# Designing a minibinder for a transposase IS200-like domain

The target is a bacterial transposase IS200-like domain-containing protein.

Target sequence: MANTYTQIYIQIVFAVKGRQNLIAKEKREELHKFITGIVTNRGQKLFAVFAMPDHVHILVSIGPTILISDLVRDIKAGSSKFINDKKWTKEKFNWQEGYGAFSYSKSSVDSVVKYILNQEEHHKNKTFKNEYLDFLEKFDIEYNPKYLFDWIE

Starting binder sequence: QPTHFIIQVEVILEDGSVVLVAIRFNKKNAEKQDFAEVKYAAVGPPELAQKVLRAAHRNPHDLDKIEAKAREAAKEEGYKVVSVTVRRRDVN

The predicted pose of the binder on its target:
């Protein structure tokens, strides 16, 4: 395990291809355990994971030498293979290409964990698109709406 | 008076994909070349977004170099670029 003084705290967000509602509530726990295994097998710490039917939130800490894109690739590739091998869906399951990664201070970790674990409540009145746009605004990302909607709608 | 600055990179690709990277630097830490406690967001195709993030993180004072590295990264990942925009904004 890397030195805690050099850890980076990242929320990773990605969606089912076409924002389809393909992750059944009954399969959620099994998917969470599988993703946790991928993170821990890479020597990183998972703080929270939650799968909505159409998207996933993960909070991890990673060492400064770990490429977040490598971890995201392992999670997405491994979990899609897992879902397909188990035949959870009628058609081949795919994640949407792309992801969001948002860094946080150590002091924010507890509140981000609570946010992630309360996803069902958050989405009673808020779409994934609007949640994601809120993240961009909180991180001071200026964007052209014309170009930023394919994978978050 | 501003204590921080943000480097933002937008890469628009011909296939409709977009990379958005924003990194918030503390000005005093950046003067010492201390980038350990930056806050960032990265969006888009994972490998390209990571390369663009690294380019901005390592070169916060050279916007032309960030753009050049972002264009190089897009080519390496097999994309054709419509545009790259690199901006710096002072913030508190």
């Amino acid at each position: 395990m890397a030195n805690t003084y050099t850890q980076i705290y990242i929320q990773i967000v990605f969606a089912v291809k076409g924002r389809q509602n393909l992750i059944a509530k009954e399969k959620r726990e099994e998917l969470h355990k599988f993703i946790t295994g991928i993170v821990t097998n890479r020597g990183q710490k998972l703080f929270a994971v939650f799968a909505m039917p159409d998207h996933v939130h993960i909070l991890v800490s990673i060492g400064p030498t770990i490429l977040i894109s490598d971890l995201v690739r392992d999670i997405k590739a491994g979990s899609s293979k897992f879902i397909n091998d188990k035949k959870w869906t009628k058609e081949k399951f795919n994640w949407q290409e792309g992801y969001g990664a948002f860094s946080y201070s150590k002091s924010s970790v507890d509140s981000v964990v609570k946010y992630i674990l309360n996803q069902e409540e958050h989405h009673k009145n808020k779409t994934f698109k609007n949640e994601y746009l809120d993240f961009l605004e909180k991180f001071d990302i200026e964007y052209n709406p014309k170009y930023l909607f394919d994978w978050i709608e | 008076q501003p204590t921080h600055f943000i480097i933002q990179v937008e890469v628009i690709l011909e296939d409709g994909s977009v990379v958005l990277v924003a990194i918030r630097f503390n000005k005093k830490n950046a003067e010492k070349q201390d980038f350990a406690e930056v806050k960032y967001a990265a969006v888009g195709p994972p490998e390209l977004a990571q390369k663009v993030l690294r380019a901005a993180h390592r070169n916060p004072h050279d916007l032309d170099k960030i753009e050049a590295k972002a264009r190089e990264a897009a080519k390496e990942e097999g994309y054709k670029v419509v545009s790259v925009t690199v901006r710096r904004r002072d913030v508190n």

All structures and outcomes here are computational predictions, not measurements.

## The acidic loop and the paired strands

Binder Gln8, on the first strand, rests against target Ile141 and Glu142 and hydrogen-bonds to the Glu142 backbone. Is changing glutamine 8 to asparagine predicted to leave the target more firmly bound than in the starting design?

Yes, more firmly, and this variant becomes the incumbent, the design on which further substitutions are made. Asn8 stays against target Glu142 but bonds to the Asp140 backbone. Binder Arg89 trades its bond to that backbone for a salt bridge with Asp140, while binder Leu20 reaches target Tyr143 and binder Gln50 bonds to the target Ile68 backbone. The gain may come from this wider adjustment, since no single contact explains it.

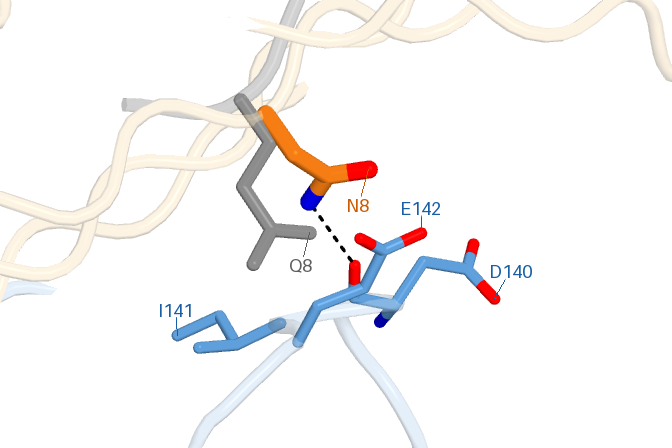
Glutamine 8 to asparagine, with the old side chain in gray, the new one in orange, and target Asp140, Ile141 and Glu142 in blue. Only one of the repeated predictions is pictured each time, with dashes for its possible hydrogen bonds; the text goes by what most predictions agree on, which may be fewer bonds.

Binder Gly44, in the loop after the third strand, shares a backbone hydrogen bond with target Tyr99. Does glycine 44 to alanine improve predicted binding?

No, it is far worse, and the incumbent stays. The variant cannot be placed reliably on the target, so its contacts are unknown. Glycine may be needed because it fits tight spaces and adopts backbone angles that other residues resist.

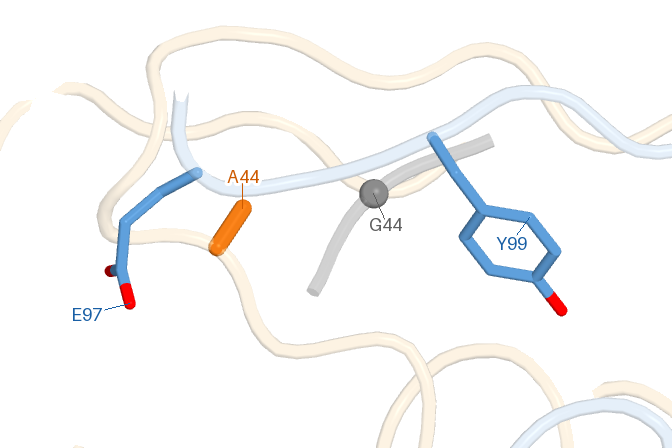
Glycine 44 to alanine, laid onto the earlier design's pose beside target Glu97 and Tyr99.

Binder Ala41, on the third strand, nestles against target Phe102, Phe139 and Ile141. If we change alanine 41 to tryptophan, does the modelled binder hold on any differently?

Yes, it loses much of its predicted hold, and Ala41 is kept. No dependable bound arrangement emerges. Although the patch is hydrophobic, a space that suits a methyl group probably cannot take an indole ring.

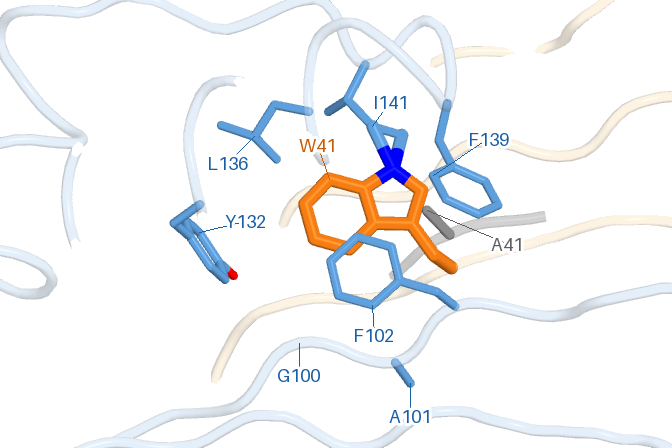
Alanine 41 to tryptophan, among target residues including Phe102, Leu136, Phe139 and Ile141.

Binder Arg89, on the fourth strand, forms salt bridges with Asp140 and Glu142 in an acidic target loop. Is arginine 89 to aspartate expected to reinforce the interaction?

No, it is expected to undermine it severely, so Arg89 remains. The prediction settles on no trustworthy complex. Reversing the charge likely replaces attraction to this loop with repulsion.

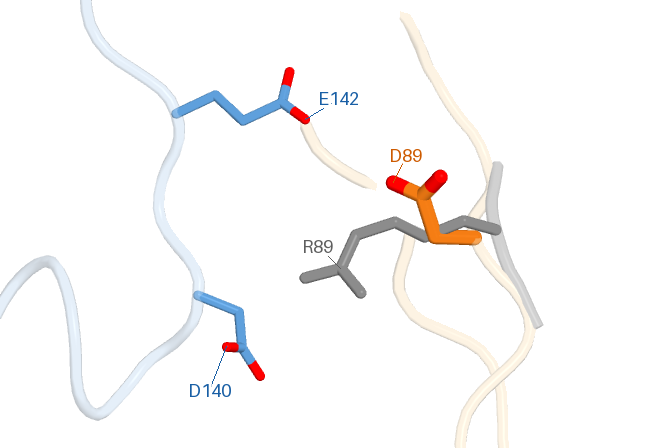
Arginine 89 to aspartate, beside target Asp140 and Glu142.

On the same strand, binder Arg87 forms a salt bridge with target Glu142. Which way does predicted affinity move with arginine 87 to asparagine?

It stays about where it was, and the incumbent stands. Asn87 hydrogen-bonds to target Glu142, and binder Asn8 gains a bond to that residue's backbone. These neutral contacts may make up for the missing salt bridge.

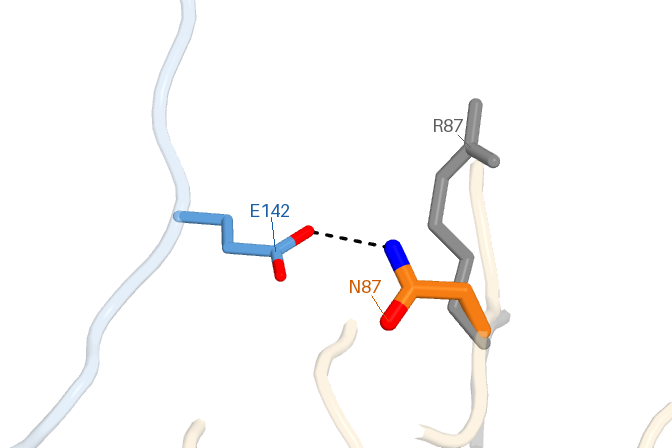
Arginine 87 to asparagine, beside target Glu142.

Consider binder Gly44 again, bonded backbone to backbone with target Tyr99. Would glycine 44 to glutamine leave the target more firmly bound in the prediction?

No, far less firmly, and glycine stays. The binder's position on the target becomes uncertain. Glutamine offers a flexible, polar side chain, but it probably brings the same crowding or backbone strain as alanine.

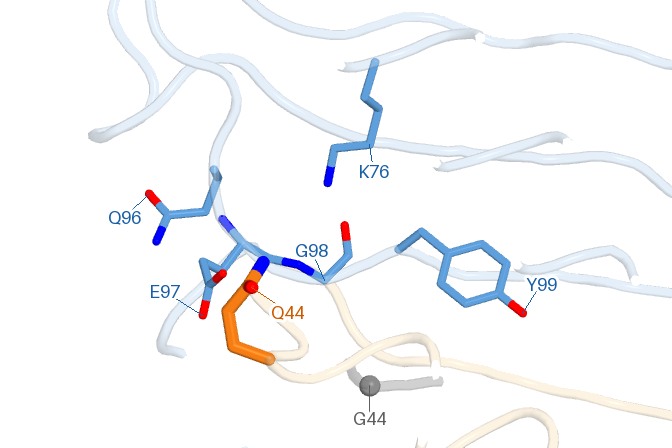
Glycine 44 to glutamine, laid onto the earlier design's pose near target Lys76, Glu97, Gly98 and Tyr99.

## Aromatic contacts and nearby loops

Binder Ile12, on the first strand, leans on target Tyr147. Does isoleucine 12 to tryptophan make for better computed binding?

No, it is about the same, and Ile12 is retained. Trp12 also lies against target Tyr147, while binder Glu10 loses a hydrogen bond to the target Asn144 backbone. The site seems to have room for extra bulk without rewarding it.

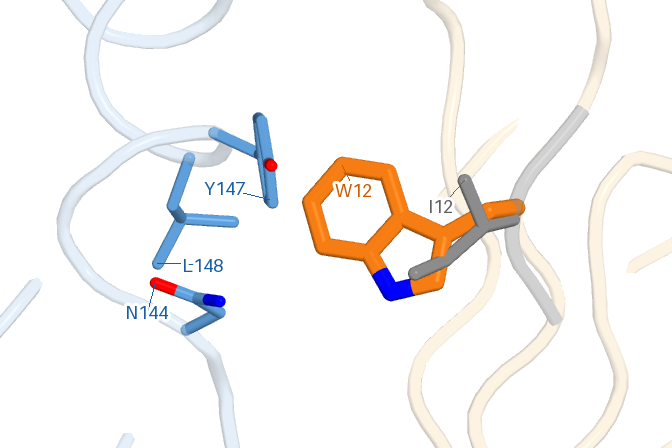
Isoleucine 12 to tryptophan, near target Asn144, Tyr147 and Leu148.

Binder Gly44 meets another target tyrosine, Tyr99, through a backbone hydrogen bond. If we change glycine 44 to tryptophan, does the predicted grip differ?

Yes, it weakens greatly, and the incumbent is unchanged. Again there is no reliable complex to inspect. With small, polar and aromatic replacements all faring badly, the likeliest requirement is the absence of a side chain.

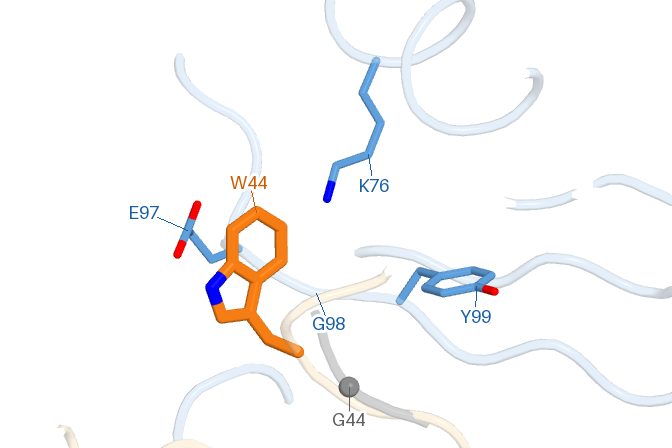
Glycine 44 to tryptophan, laid onto the earlier design's pose near target Lys76, Glu97, Gly98 and Tyr99.

Binder Tyr40, on the third strand, touches target Ile8, Ile10 and Ser103, and its backbone hydrogen-bonds to Ser103. Is tyrosine 40 to tryptophan likely to reinforce the modelled interaction?

Yes, by a large margin, and this variant becomes the incumbent. Trp40 keeps the contacts with target Ile10 and Ser103, leaves Ile8, and reaches Ile68 and Ala101. Binder Arg24 also gains a salt bridge to target Asp140, and binder Lys39 a bond to the target Lys138 backbone. A ring that lacks tyrosine's hydroxyl and extends to target Ile68 plausibly suits this greasy surface better.

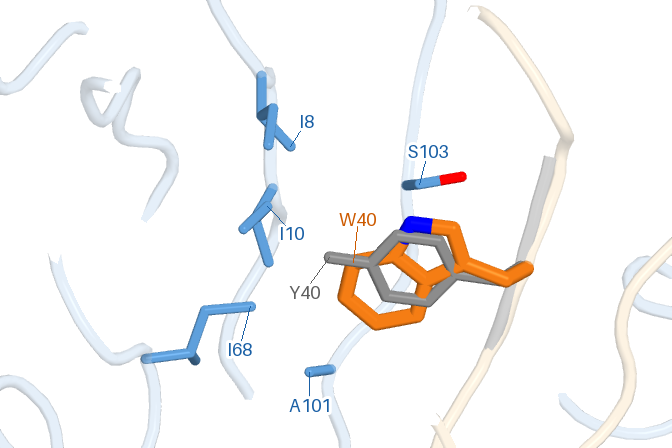
Tyrosine 40 to tryptophan, with target Ile8, Ile10, Ile68, Ala101 and Ser103.

Binder Asn8 bonds to the backbone of target Asp140 and sits against Glu142. In which direction does asparagine 8 to lysine move the computed affinity?

Sharply downward, so Asn8 stays. Lys8 keeps the backbone bond, touches both acidic residues and forms a salt bridge with target Glu142. However, binder Arg89 loses its own bridge to Glu142, and binder Lys39 its bond to target Lys138. Another positive charge near the binder's arginines may disturb the existing network, though the contacts alone do not explain so large a drop.

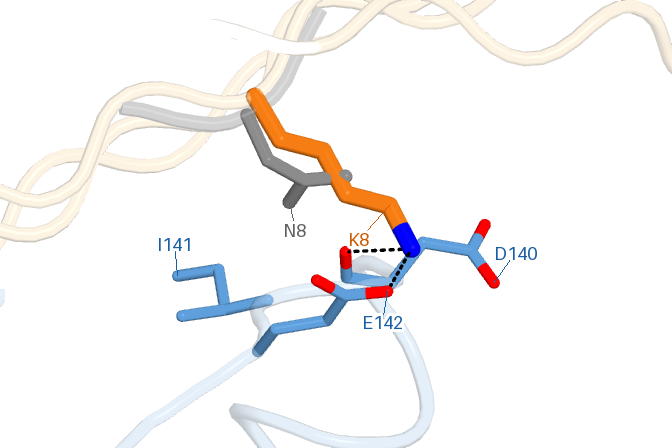
Asparagine 8 to lysine, beside target Asp140, Ile141 and Glu142.

Binder Ile12 still rests on target Tyr147. Is isoleucine 12 to valine predicted to hold the target more firmly than the incumbent does?

No, about as firmly, and the substitution is not carried forward. Val12 maintains the contact despite being a carbon smaller. Since valine, isoleucine and tryptophan all serve, a modest hydrophobic contact appears sufficient.

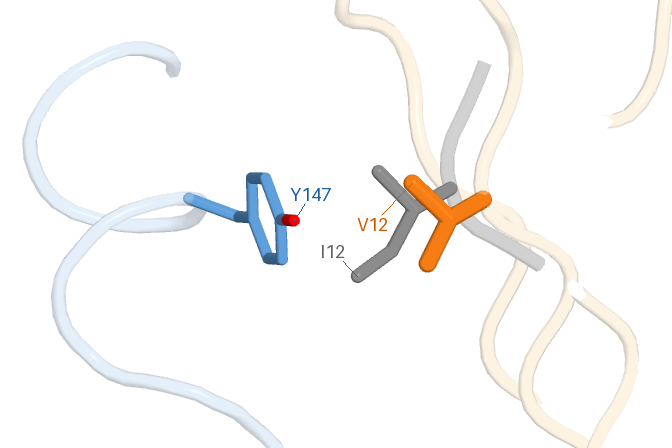
Isoleucine 12 to valine, beside target Tyr147.

## Around target Ile68

Binder Gln50, on the first helix, lies against target Leu67, Ile68 and Ser69. It hydrogen-bonds to the backbones of Ile68 and Ser69 and to the Ser69 side chain. Does glutamine 50 to glutamate improve predicted binding?

Yes, it goes up, and this variant becomes the incumbent. Glu50 makes the same contacts, so new partners do not explain the gain. Target Ile68 and Ser69 begin a helix, where exposed backbone NH groups generally favor a negative charge, and a carboxylate may accept those hydrogen bonds better than an amide.

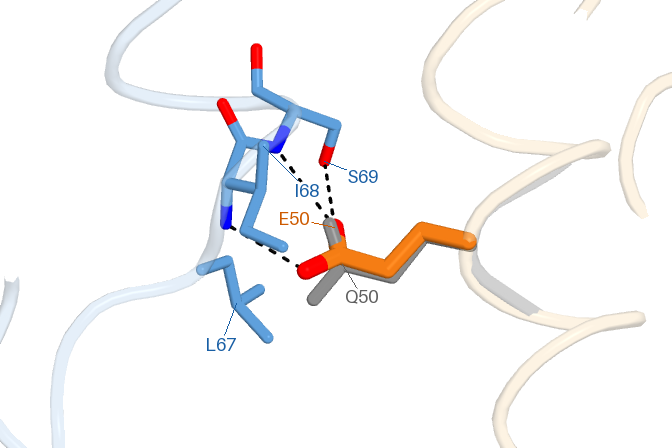
Glutamine 50 to glutamate, with target Leu67, Ile68 and Ser69.

Binder Trp40 covers target Ile10, Ile68, Ala101 and Ser103. If we change tryptophan 40 to phenylalanine, is the binder expected to hold on any differently?

Not really, and Trp40 is kept. Phe40 gives up target Ala101, picks up Ile8 and preserves the rest, including the backbone bonds to Ser103. Both rings reach target Ile68 and lack a hydroxyl, suggesting that these features matter more than ring size.

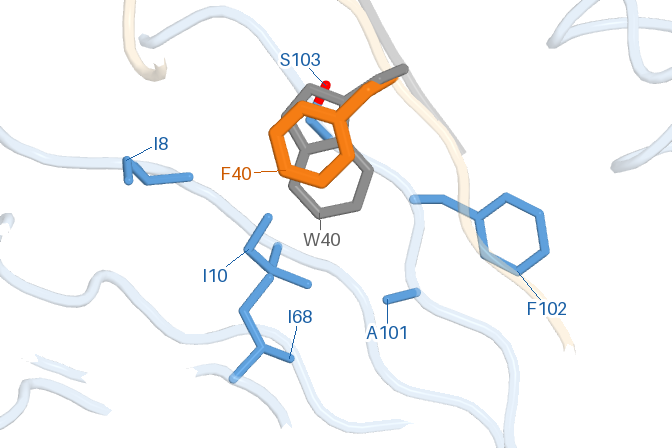
Tryptophan 40 to phenylalanine, with target Ile8, Ile10, Ile68, Ala101, Phe102 and Ser103.

Binder Glu50 touches target Leu67 and hydrogen-bonds to Ile68 and Ser69. Is glutamate 50 to serine likely to reinforce the computed interaction?

No, it undermines it, and Glu50 remains. Ser50 only grazes target Ser69 and Tyr99, and the hydrogen bonds disappear. Serine is uncharged and probably too short to cap the target helix.

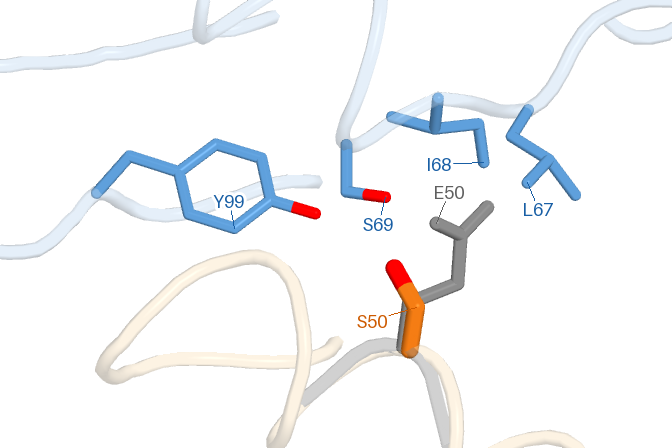
Glutamate 50 to serine, near target Leu67, Ile68, Ser69 and Tyr99.

## The target's sheet and its surroundings

Binder Phe35 lies in a loop and makes no consistent contact with the target. Which way does predicted affinity move with phenylalanine 35 to leucine?

Upward, making this variant the incumbent. Leu35 settles against target Ile8, which binder Trp40 now touches too. The backbone of binder Val38 gains a hydrogen bond to target Ser103, and binder Pro46 meets target Val72. The smaller, branched side chain may let the loop sit closer to the target's sheet.

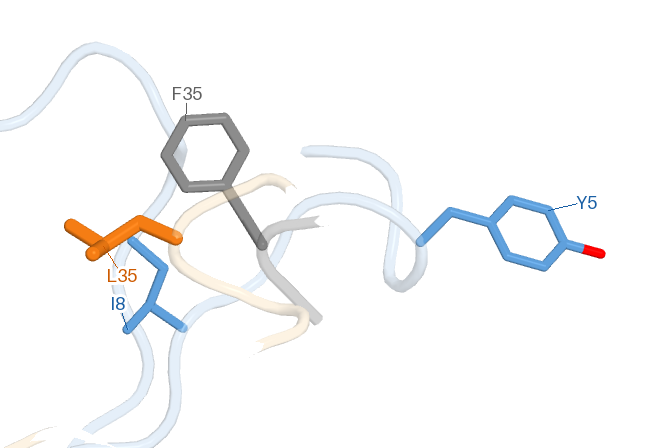
Phenylalanine 35 to leucine, near target Tyr5 and Ile8.

Binder Ala42, on the third strand, pairs its backbone with that of target Ala101. Would alanine 42 to methionine leave the target more firmly bound in the model?

No, about as firmly, so Ala42 stays. Met42 preserves the pairing and adds contacts with target Ile68, Tyr99 and Ala101. Binder Val18 reaches target Phe149, while binder Pro46 leaves target Val72. The added packing may be offset by that loss or by the cost of ordering a flexible side chain.

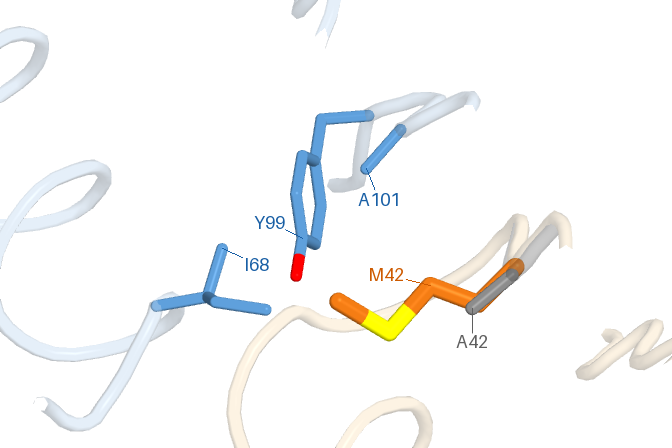
Alanine 42 to methionine, with target Ile68, Tyr99 and Ala101.

Binder Asn8 still touches target Glu142 and bonds to the Asp140 backbone. Does asparagine 8 to tryptophan give better predicted binding?

No, it stays about the same, and Asn8 is retained. Trp8 lies against target Ile141 and Glu142 and bonds to the Glu142 backbone. Binder Ala36 reaches target Thr6, and binder Arg54 bonds to the backbones of target Pro64 and Ile66. Meanwhile, binder Glu10 loses its bond to target Asn144, and binder Arg89 its bridge to target Glu142. These changes may cancel out. They also suggest that neither bulk nor the loss of that bridge alone explains the lysine result.

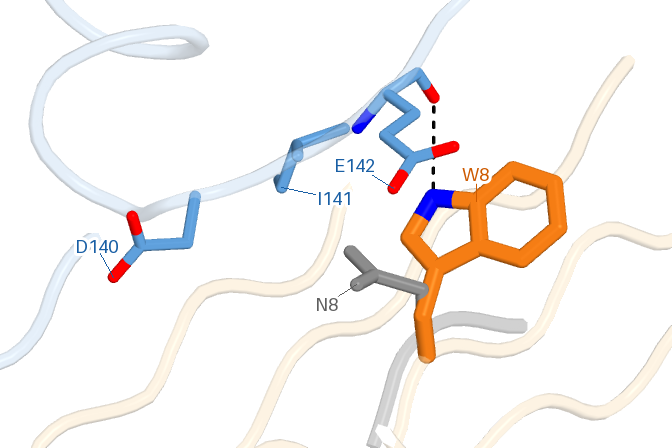
Asparagine 8 to tryptophan, beside target Asp140, Ile141 and Glu142.

## The interface as a whole

The best design carries glutamine 8 to asparagine, phenylalanine 35 to leucine, tyrosine 40 to tryptophan and glutamine 50 to glutamate. Its interface is modelled with confidence, and it is predicted to bind far better than the starting design.

Final binder sequence: QPTHFIINVEVILEDGSVVLVAIRFNKKNAEKQDLAEVKWAAVGPPELAEKVLRAAHRNPHDLDKIEAKAREAAKEEGYKVVSVTVRRRDVN

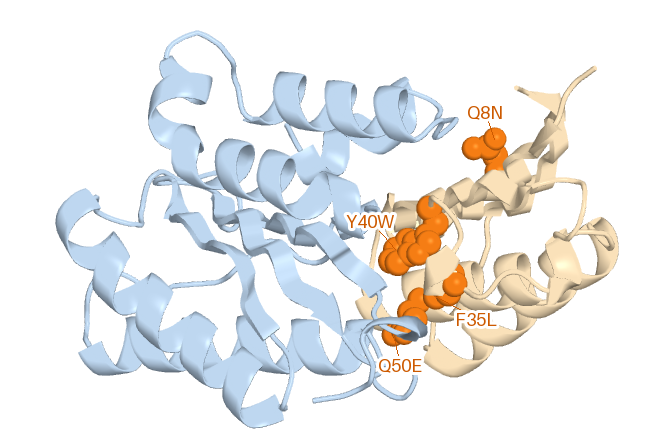
The whole final complex, with the target in pale blue, the binder in pale orange and the side chains that differ from the start as orange spheres.

The predictions favor a binder whose backbone at positions 40, 42 and 44 pairs with target Ser103, Ala101 and Tyr99. Along this stretch they favor tryptophan or phenylalanine at 40, reaching target Ile10 and Ile68, with a small alanine at 41 and glycine at 44. Leucine at binder position 35 extends the hydrophobic contact to target Ile8.

Among the polar contacts, they favor glutamate at binder position 50, facing the start of the target helix at Ile68, and arginine at 89, facing target Asp140 and Glu142. Asparagine suits binder position 8, with tryptophan about equal. Binder positions 12, 42 and 87 tolerate the replacements tried without benefiting from them.

The substitutions to avoid, by these predictions, are a side chain at 44, great bulk at 41, a negative charge at 89, a short serine at 50 and lysine at 8, however inviting the target's acidic loop makes that charge look.